# Nanobody substitutions against a polymer-forming cytoskeletal protein

The target is a polymer-forming cytoskeletal protein from Chloroflexota.

Target sequence: MFTSRKPDPWQRAATAQTVLAAQSSFNGTLRVEGSVRIEGACAGAVHATATIFVGSQAQVTATLQAQQVLIAGTVRANVQAQVVGLLSGAQVFGNITTREFSSEEDSSFQGELLLLE

Starting nanobody, numbered sequentially along its chain: EVQLVESGGGVVQPGGSLRLSCAASGFVIRIRDFYWYRQAAGIERELIAAINPYSDTGYVDSVKGRFTISRDNSENTMYLQMNSLRAEDTGLYYCARARDFIKMFLRPSESDLSWGQGTLVTVSS

In silico complex, binder last:
Amino acid sequence: MFTSRKPDPWQRAATAQTVLAAQSSFNGTLRVEGSVRIEGACAGAVHATATIFVGSQAQVTATLQAQQVLIAGTVRANVQAQVVGLLSGAQVFGNITTREFSSEEDSSFQGELLLLE
Amino acid sequence: EVQLVESGGGVVQPGGSLRLSCAASGFVIRIRDFYWYRQAAGIERELIAAINPYSDTGYVDSVKGRFTISRDNSENTMYLQMNSLRAEDTGLYYCARARDFIKMFLRPSESDLSWGQGTLVTVSS
């Protein structure tokens, strides 16, 4: 039987996303049309038009603004998005302003939550 | 505790339909990548459908157009609607979620997934 390689249908977007790698450190204002994945250290401000993903090893002291912010790592700053999700292991120290908030049992959040209407 | 419980499997004639459910507890389906896999006897599990927090979906060619993955965030439950079923669709169907951070743009490593126990689908005349 011949082996046929076809692209995985869920891999199409991976080549377009912005990634701050685990061994990187950024301090400044980052503006992205699309999504950002943060795996390293990031300070200042991050603005994305879609999603900010904060990886489990990431250390973020940047303010975060996007349509969606999903956090598995550590954030010490304010977060503003339409949807904020804290995955297991997330630690957030700061205020969250959002329309929808979800958190998993093994996450921690210290700060004020402001739910928008 | 994280649990995934599949249901809705059964015996169906070729050309028939089934809707599989995957009830989730201990985590939030809204913010995670989810997958359906199937396993026919004697072969490796095959990834057949995926959905991410953006509601983007993906399917392997063999099920595209016949199967639809979806979720109901209020019920914390995912679904696989299977139409136009064929004998080769027979197998044990698993739902799965990523254990770690969302890798929505990449095919997951199976070692990074948490699995349900599976529900059997048999398509026979």

All structures and binding effects described here are computed, and none is measured.

## Side chains of CDR3 and CDR1

Nanobody Met104, in CDR3, rests against target Phe53. What does p.Met104Asp do?

The design is less likely to bind, by the model, than its parent (the best design so far, here the starting one). It has no reliable pose, so its contacts are unknown. A short, charged side chain is probably a poor replacement where methionine lies against an aromatic ring.

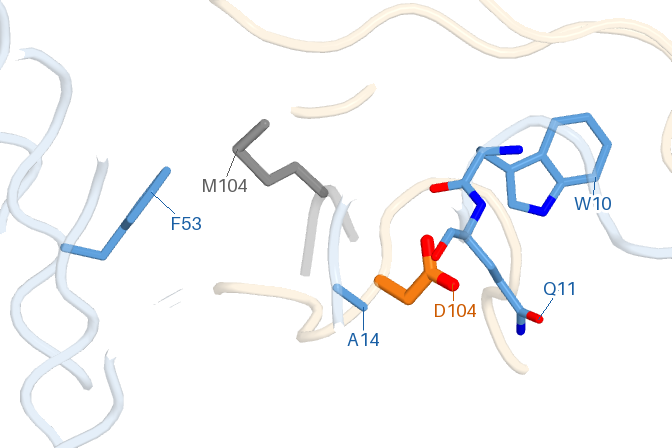
The p.Met104Asp design laid onto the parent's pose, with the old side chain gray, the new one orange, and target Trp10, Gln11, Ala14 and Phe53 blue. These views use one predicted model apiece and draw its polar contacts as dashes; the text counts only contacts that most of the models share.

Next along CDR3, Phe105 covers target Ala13, Ala14 and Gln17. How does p.Phe105Pro fare?

It is predicted to bind more weakly, and its placement is uncertain. Proline removes the aromatic surface and restricts the backbone, either of which could hurt.

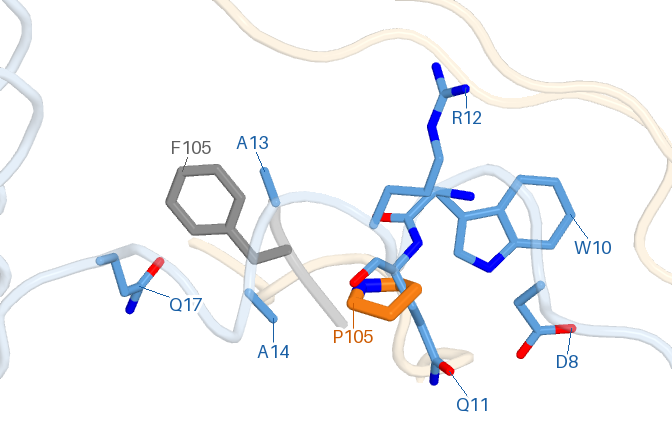
The p.Phe105Pro design on the parent's pose, near target Ala13, Ala14 and Gln17.

In CDR1, Val28 lies against target Glu104 and Arg30 hydrogen-bonds to target Gln68. What follows from p.Val28Asn with p.Arg30Ser?

Predicted binding weakens, and no dependable pose emerges. Serine may be too short to reach target Gln68, but this pair cannot show how much each substitution matters.

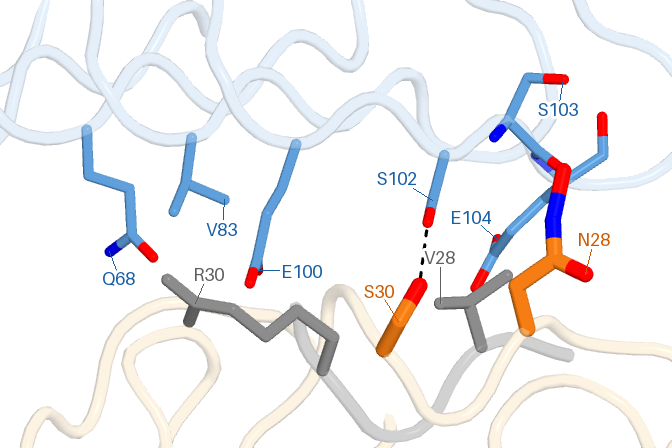
Substitutions p.Val28Asn and p.Arg30Ser, with target Gln68, Glu100 and Glu104.

CDR1 Arg32 touches target Leu87 and forms a salt bridge with target Glu104. CDR3 Arg107 lies against target Trp10 and Asp8, pairing with the latter's charge. What happens with p.Arg32His and p.Arg107Ser together?

The model rates binding less likely and cannot place the design reliably. Both positions give up a long, positive side chain beside an acidic partner, so lost salt bridges are a plausible cause.

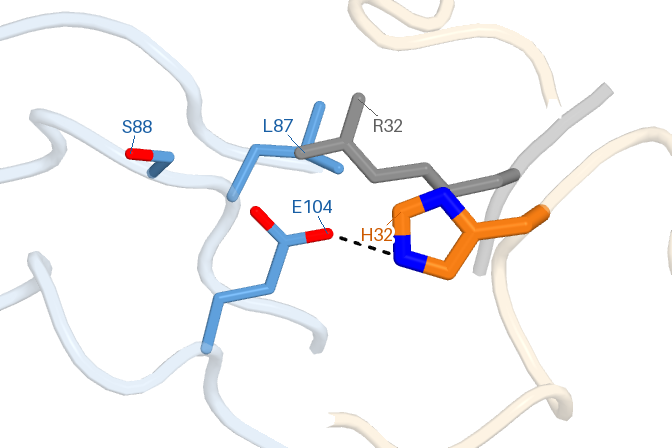
Substitution p.Arg32His beside target Leu87, Ser88 and Glu104.

What if p.Arg32Trp alone replaces the arginine that meets target Leu87 and Glu104?

This design is predicted to bind more weakly, with its pose unresolved. Tryptophan could in principle pack against leucine, but it offers glutamate no opposite charge.

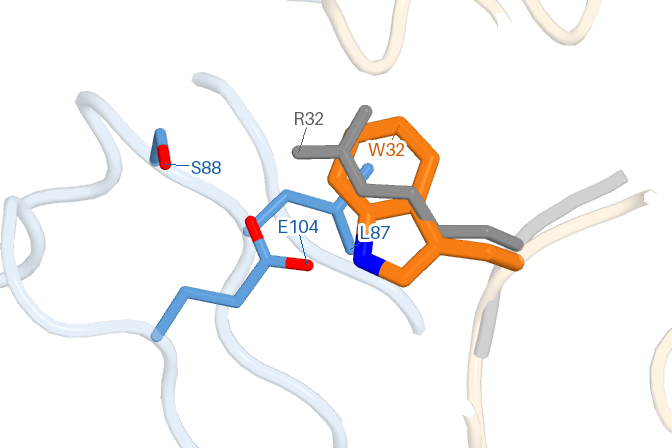
The p.Arg32Trp design on the parent's pose, with target Leu87, Ser88 and Glu104.

How does p.Phe105Leu compare with the parent, whose ring meets target Ala13, Ala14 and Gln17?

By the model, it is less likely to bind, and its contacts cannot be assigned. Leucine is hydrophobic without proline's backbone restriction, so the two results suggest that this parent benefits from the ring's size or flatness.

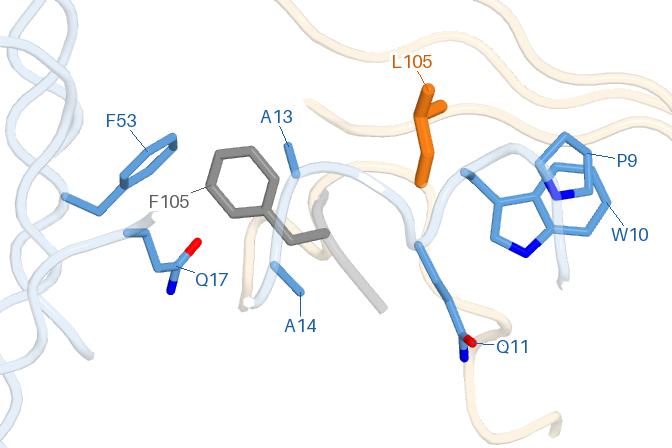
The p.Phe105Leu design on the parent's pose, near target Ala13, Ala14, Gln17 and Phe53.

Nanobody Val28 contacts target Glu104, while nanobody Arg107 meets target Asp8 and Trp10. What comes of p.Val28Thr with p.Arg107Lys?

Weaker binding is predicted, without a trustworthy pose. Threonine keeps valine's branching and lysine keeps the charge, so the added polarity, the missing guanidinium group or both may be responsible.

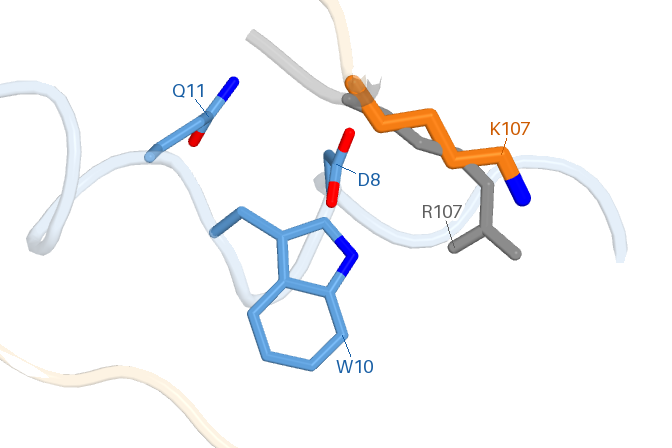
Substitution p.Arg107Lys with target Asp8, Trp10 and Gln11.

What does p.Val28Asn do by itself, replacing the valine against target Glu104?

It makes binding less likely, by the model, and leaves the pose unsettled. This substitution is therefore unfavorable even with nanobody Arg30 intact, perhaps because a compact, nonpolar side chain fits better along the glutamate's carbon atoms.

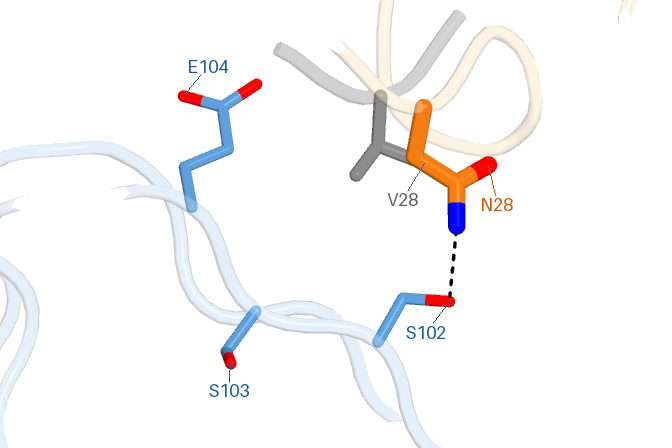
Substitution p.Val28Asn with target Ser102, Ser103 and Glu104.

Nanobody Arg32 reaches both Leu87 and Glu104 of the target. What is the effect of p.Arg32Thr?

The design is predicted to bind more weakly, so the starting sequence remains the parent. No firm pose is available, but neither a small nor a large neutral residue matches arginine, which points to its charge and reach.

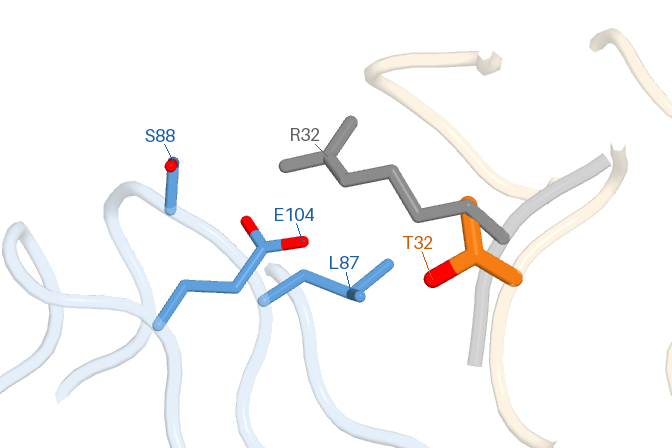
Substitution p.Arg32Thr with target Leu87, Ser88 and Glu104.

## CDR2 beside target Thr51

Tyr54, in CDR2, rests on target Thr51 and hydrogen-bonds to it. How does p.Tyr54Glu fare?

The design is predicted to bind far more tightly and becomes the parent. Glu54 keeps the contacts with target Thr51 and adds hydrogen bonds to target Thr15 and Ser35. A carboxylate probably suits this cluster of hydroxyl donors.

Elsewhere, the backbone of nanobody Pro53 gains a hydrogen bond to target Gln68. The predicted gain comes despite lost CDR3 packing: Phe101 leaves target Gly55, Met104 leaves target Phe53, and Phe105 leaves target Ala13.

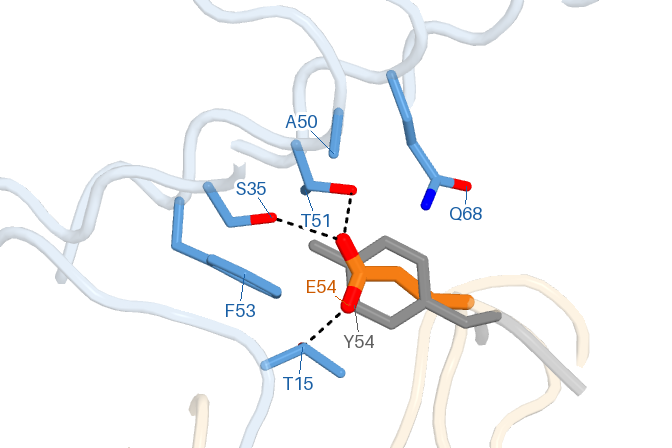
Substitution p.Tyr54Glu among target Thr15, Ser35, Thr51 and Gln68.

## Around target Arg37 and Glu104

CDR3 Ile102 hydrogen-bonds through its backbone to target Arg37. What does p.Ile102Arg do?

Binding becomes less likely, by the model. The arginine only grazes target Arg37 and Glu39. Nanobody Phe105 regains target Ala13, while nanobody Arg107 loses its packing against target Trp10. The new charge seems to find no firm partner, though the contacts give no definite cause.

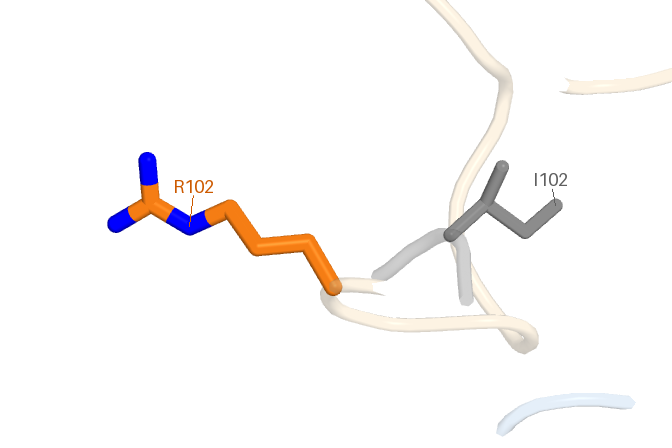
Substitution p.Ile102Arg, with the parent laid onto the new pose.

In this parent, nanobody Arg32 still touches target Leu87 and pairs with target Glu104. What happens with p.Arg32His alone?

Far weaker binding is predicted, and the model settles on no pose. Histidine is shorter and mostly neutral, consistent with a need for the salt bridge here.

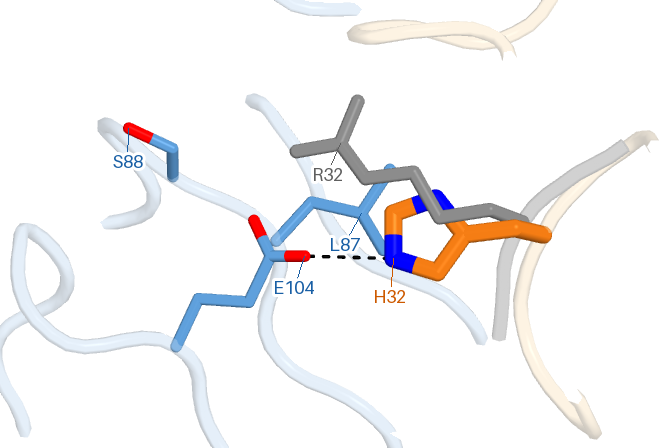
Substitution p.Arg32His with target Leu87, Ser88 and Glu104.

Nanobody Val28 now meets target Glu104 through both packing and a backbone hydrogen bond. How does p.Val28Ser compare?

It is predicted to bind more weakly. Serine makes only glancing contact with target Ser102 and Glu104, and the bond from nanobody Pro53 to target Gln68 disappears. Valine's nonpolar bulk may help hold this part of CDR1 in place.

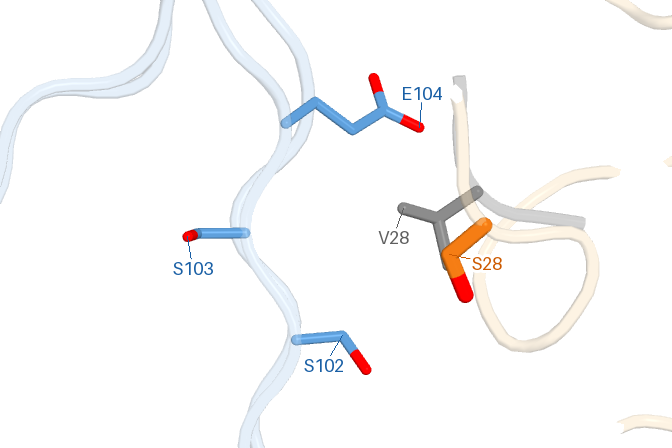
Substitution p.Val28Ser with target Ser102, Ser103 and Glu104.

In CDR3, Lys103 brushes target Arg37, and Met104 now lies against target Ala16 and Gln17. What comes of p.Lys103Tyr with p.Met104Asp?

The design is more likely to bind, by the model, and both substitutions carry forward. Tyr103 settles against target Val19, while Asp104 scarcely reaches target Ala14. Nanobody Phe101 regains target Gly55, although nanobody Pro53 loses its bond to target Gln68 and nanobody Arg107 leaves target Trp10.

Aspartate may be tolerated now because the methionine had already left target Phe53, or tyrosine may outweigh its cost. Neither substitution can be credited alone.

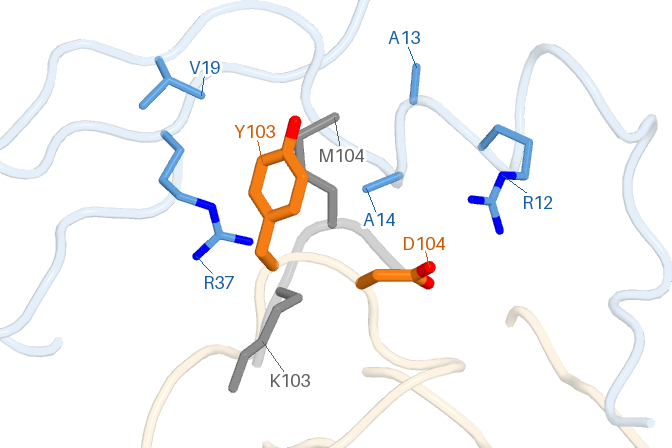
Substitutions p.Lys103Tyr and p.Met104Asp, with the parent laid onto the new pose, near target Ala14, Val19 and Arg37.

## The loops over the target's strands

CDR1 Ile31 nestles among target Leu70, Gly85, Leu87 and Glu104, and CDR2 Glu54 hydrogen-bonds to target Ser35 and Thr51. What follows from p.Ile31Met with p.Glu54Tyr?

The model makes binding far less likely and gives no reliable placement. Restoring tyrosine reverses an earlier large predicted gain, which could explain the drop, so methionine's own effect remains unknown.

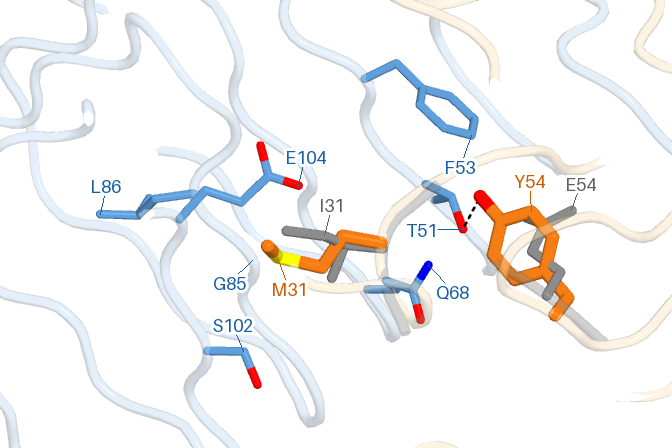
Substitutions p.Ile31Met and p.Glu54Tyr, with target Thr51, Gln68, Gly85 and Glu104.

CDR2 Pro53 touches target Leu70, while CDR3 Phe101 sits among target Phe53, Val54, Gly55, Leu70, Ala72 and Leu87. How do p.Pro53Thr and p.Phe101Tyr fare together?

The design is predicted to bind more weakly, and its pose shifts. Thr53 keeps the contact with target Leu70 and hydrogen-bonds to target Gln68. Tyr101 lies against target Phe53 and Arg37 and hydrogen-bonds to that arginine, which loses its bond to the backbone of nanobody Ile102. The hydroxyl may draw the ring out of a hydrophobic pocket, though threonine could also contribute.

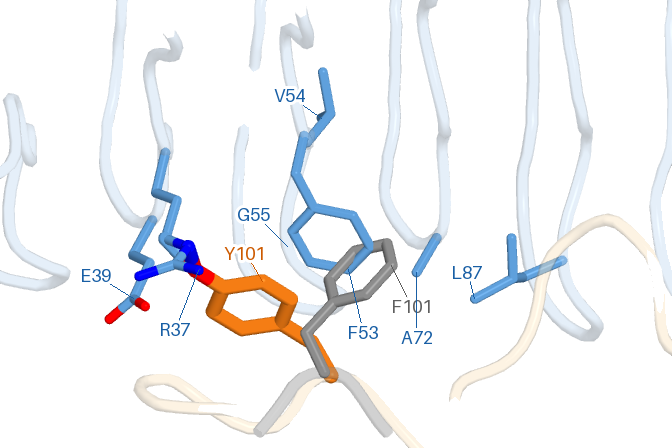
Substitution p.Phe101Tyr with target Arg37, Phe53, Ala72 and Leu87.

CDR1 Phe34 has no persistent contact with the target, and CDR3 Tyr103 rests on target Val19. What happens with p.Phe34Met and p.Tyr103Arg?

Tighter binding is predicted, and this design becomes the parent. Arg103 forms a salt bridge with target Glu39 and a backbone hydrogen bond to target Gln17, and it lies against target Arg37 despite their like charges. Nanobody Pro53 recovers its bond to target Gln68.

The salt bridge plausibly offsets the repulsion. Nanobody Met34 makes no lasting target contact, but an indirect contribution cannot be excluded.

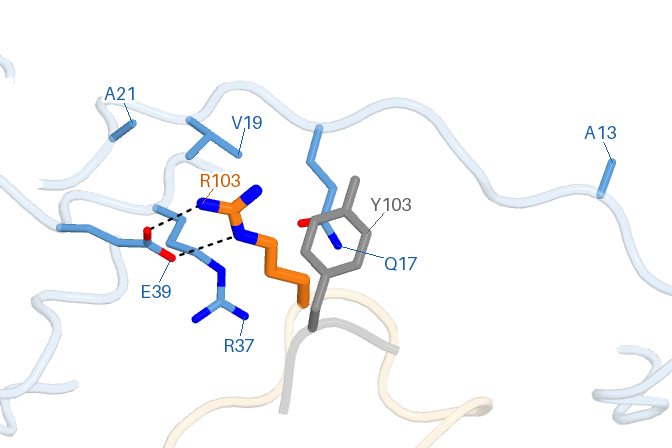
Substitution p.Tyr103Arg with target Gln17, Val19, Arg37 and Glu39.

Nanobody Glu54 hydrogen-bonds to target Ser35 and Thr51 and rests on the latter, while nanobody Arg107 now lacks a consistent partner. What do p.Glu54Arg and p.Arg107Leu do?

The design is predicted to bind far more weakly, and the parent stays. In a shifted pose, Arg54 only skims target Ala50, Thr51 and Gln68. Leu107 meets target Asp8 and Trp10, and nanobody Ile31 gains target Ser102. However, nanobody Arg30, Asp100 and Ile102 lose their hydrogen bonds to target Gln68, Ser56 and Arg37, respectively.

Arginine's side chain cannot accept hydrogen bonds as glutamate's does. This is a likely cause, although the two substitutions are not separated.

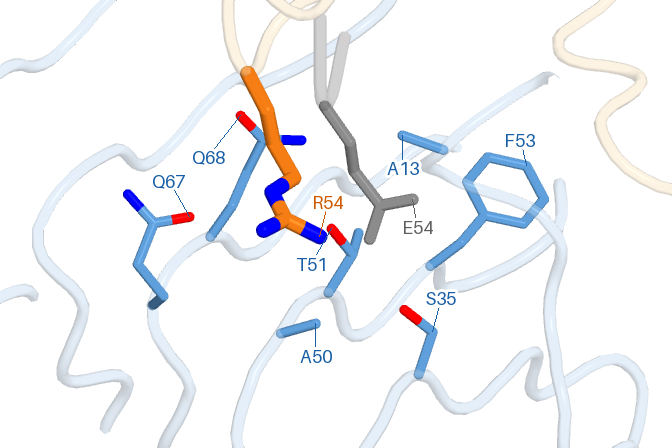
Substitution p.Glu54Arg with target Ser35, Ala50, Thr51 and Gln68.

## The whole interface

The best design overall carries p.Phe34Met, p.Tyr54Glu, p.Lys103Arg and p.Met104Asp relative to the start. It is predicted to bind far more tightly, with a confidently modelled interface.

Its sequence: EVQLVESGGGVVQPGGSLRLSCAASGFVIRIRDMYWYRQAAGIERELIAAINPESDTGYVDSVKGRFTISRDNSENTMYLQMNSLRAEDTGLYYCARARDFIRDFLRPSESDLSWGQGTLVTVSS

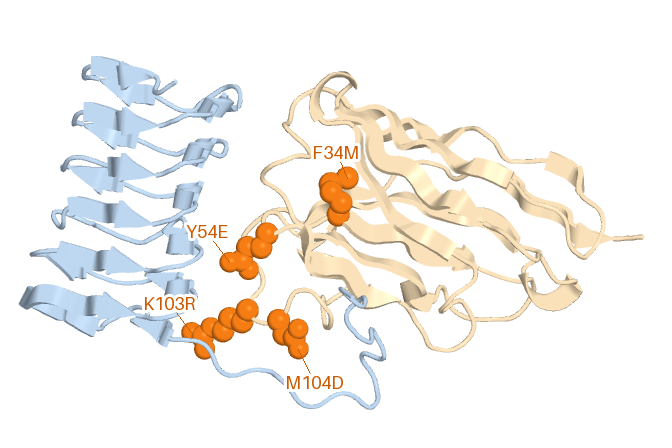
The final complex, with the target pale blue, the nanobody pale orange and side chains that differ from the start as orange spheres.

In CDR1, the predictions favor a compact, nonpolar Val28 and a long, positive Arg32, both against target Glu104. Ile31 covers target Leu70 and Leu87, and Arg30 reaches target Gln68 and Glu100, though neither nanobody position is varied alone.

In CDR2, the clearest preference is for Glu54, an acceptor for the hydroxyls of target Ser35 and Thr51. Neighboring Pro53 lies against target Leu70 and offers its backbone to target Gln68.

In CDR3, the predictions favor a nonpolar ring, Phe101, in the pocket around target Phe53, Leu70 and Leu87, and a positive Arg103 near target Glu39. Both preferences are inferred from paired substitutions. Nanobody Asp100 and the backbone of Ile102 add hydrogen bonds to target Ser56 and Arg37, respectively.

The predictions argue against polar replacements for nanobody Val28, neutral ones for Arg32, arginine at 102 and tyrosine at 54. They also disfavor removing the Phe105 ring, at least in the starting design, and, less certainly, placing arginine at 54 or adding a hydroxyl to Phe101.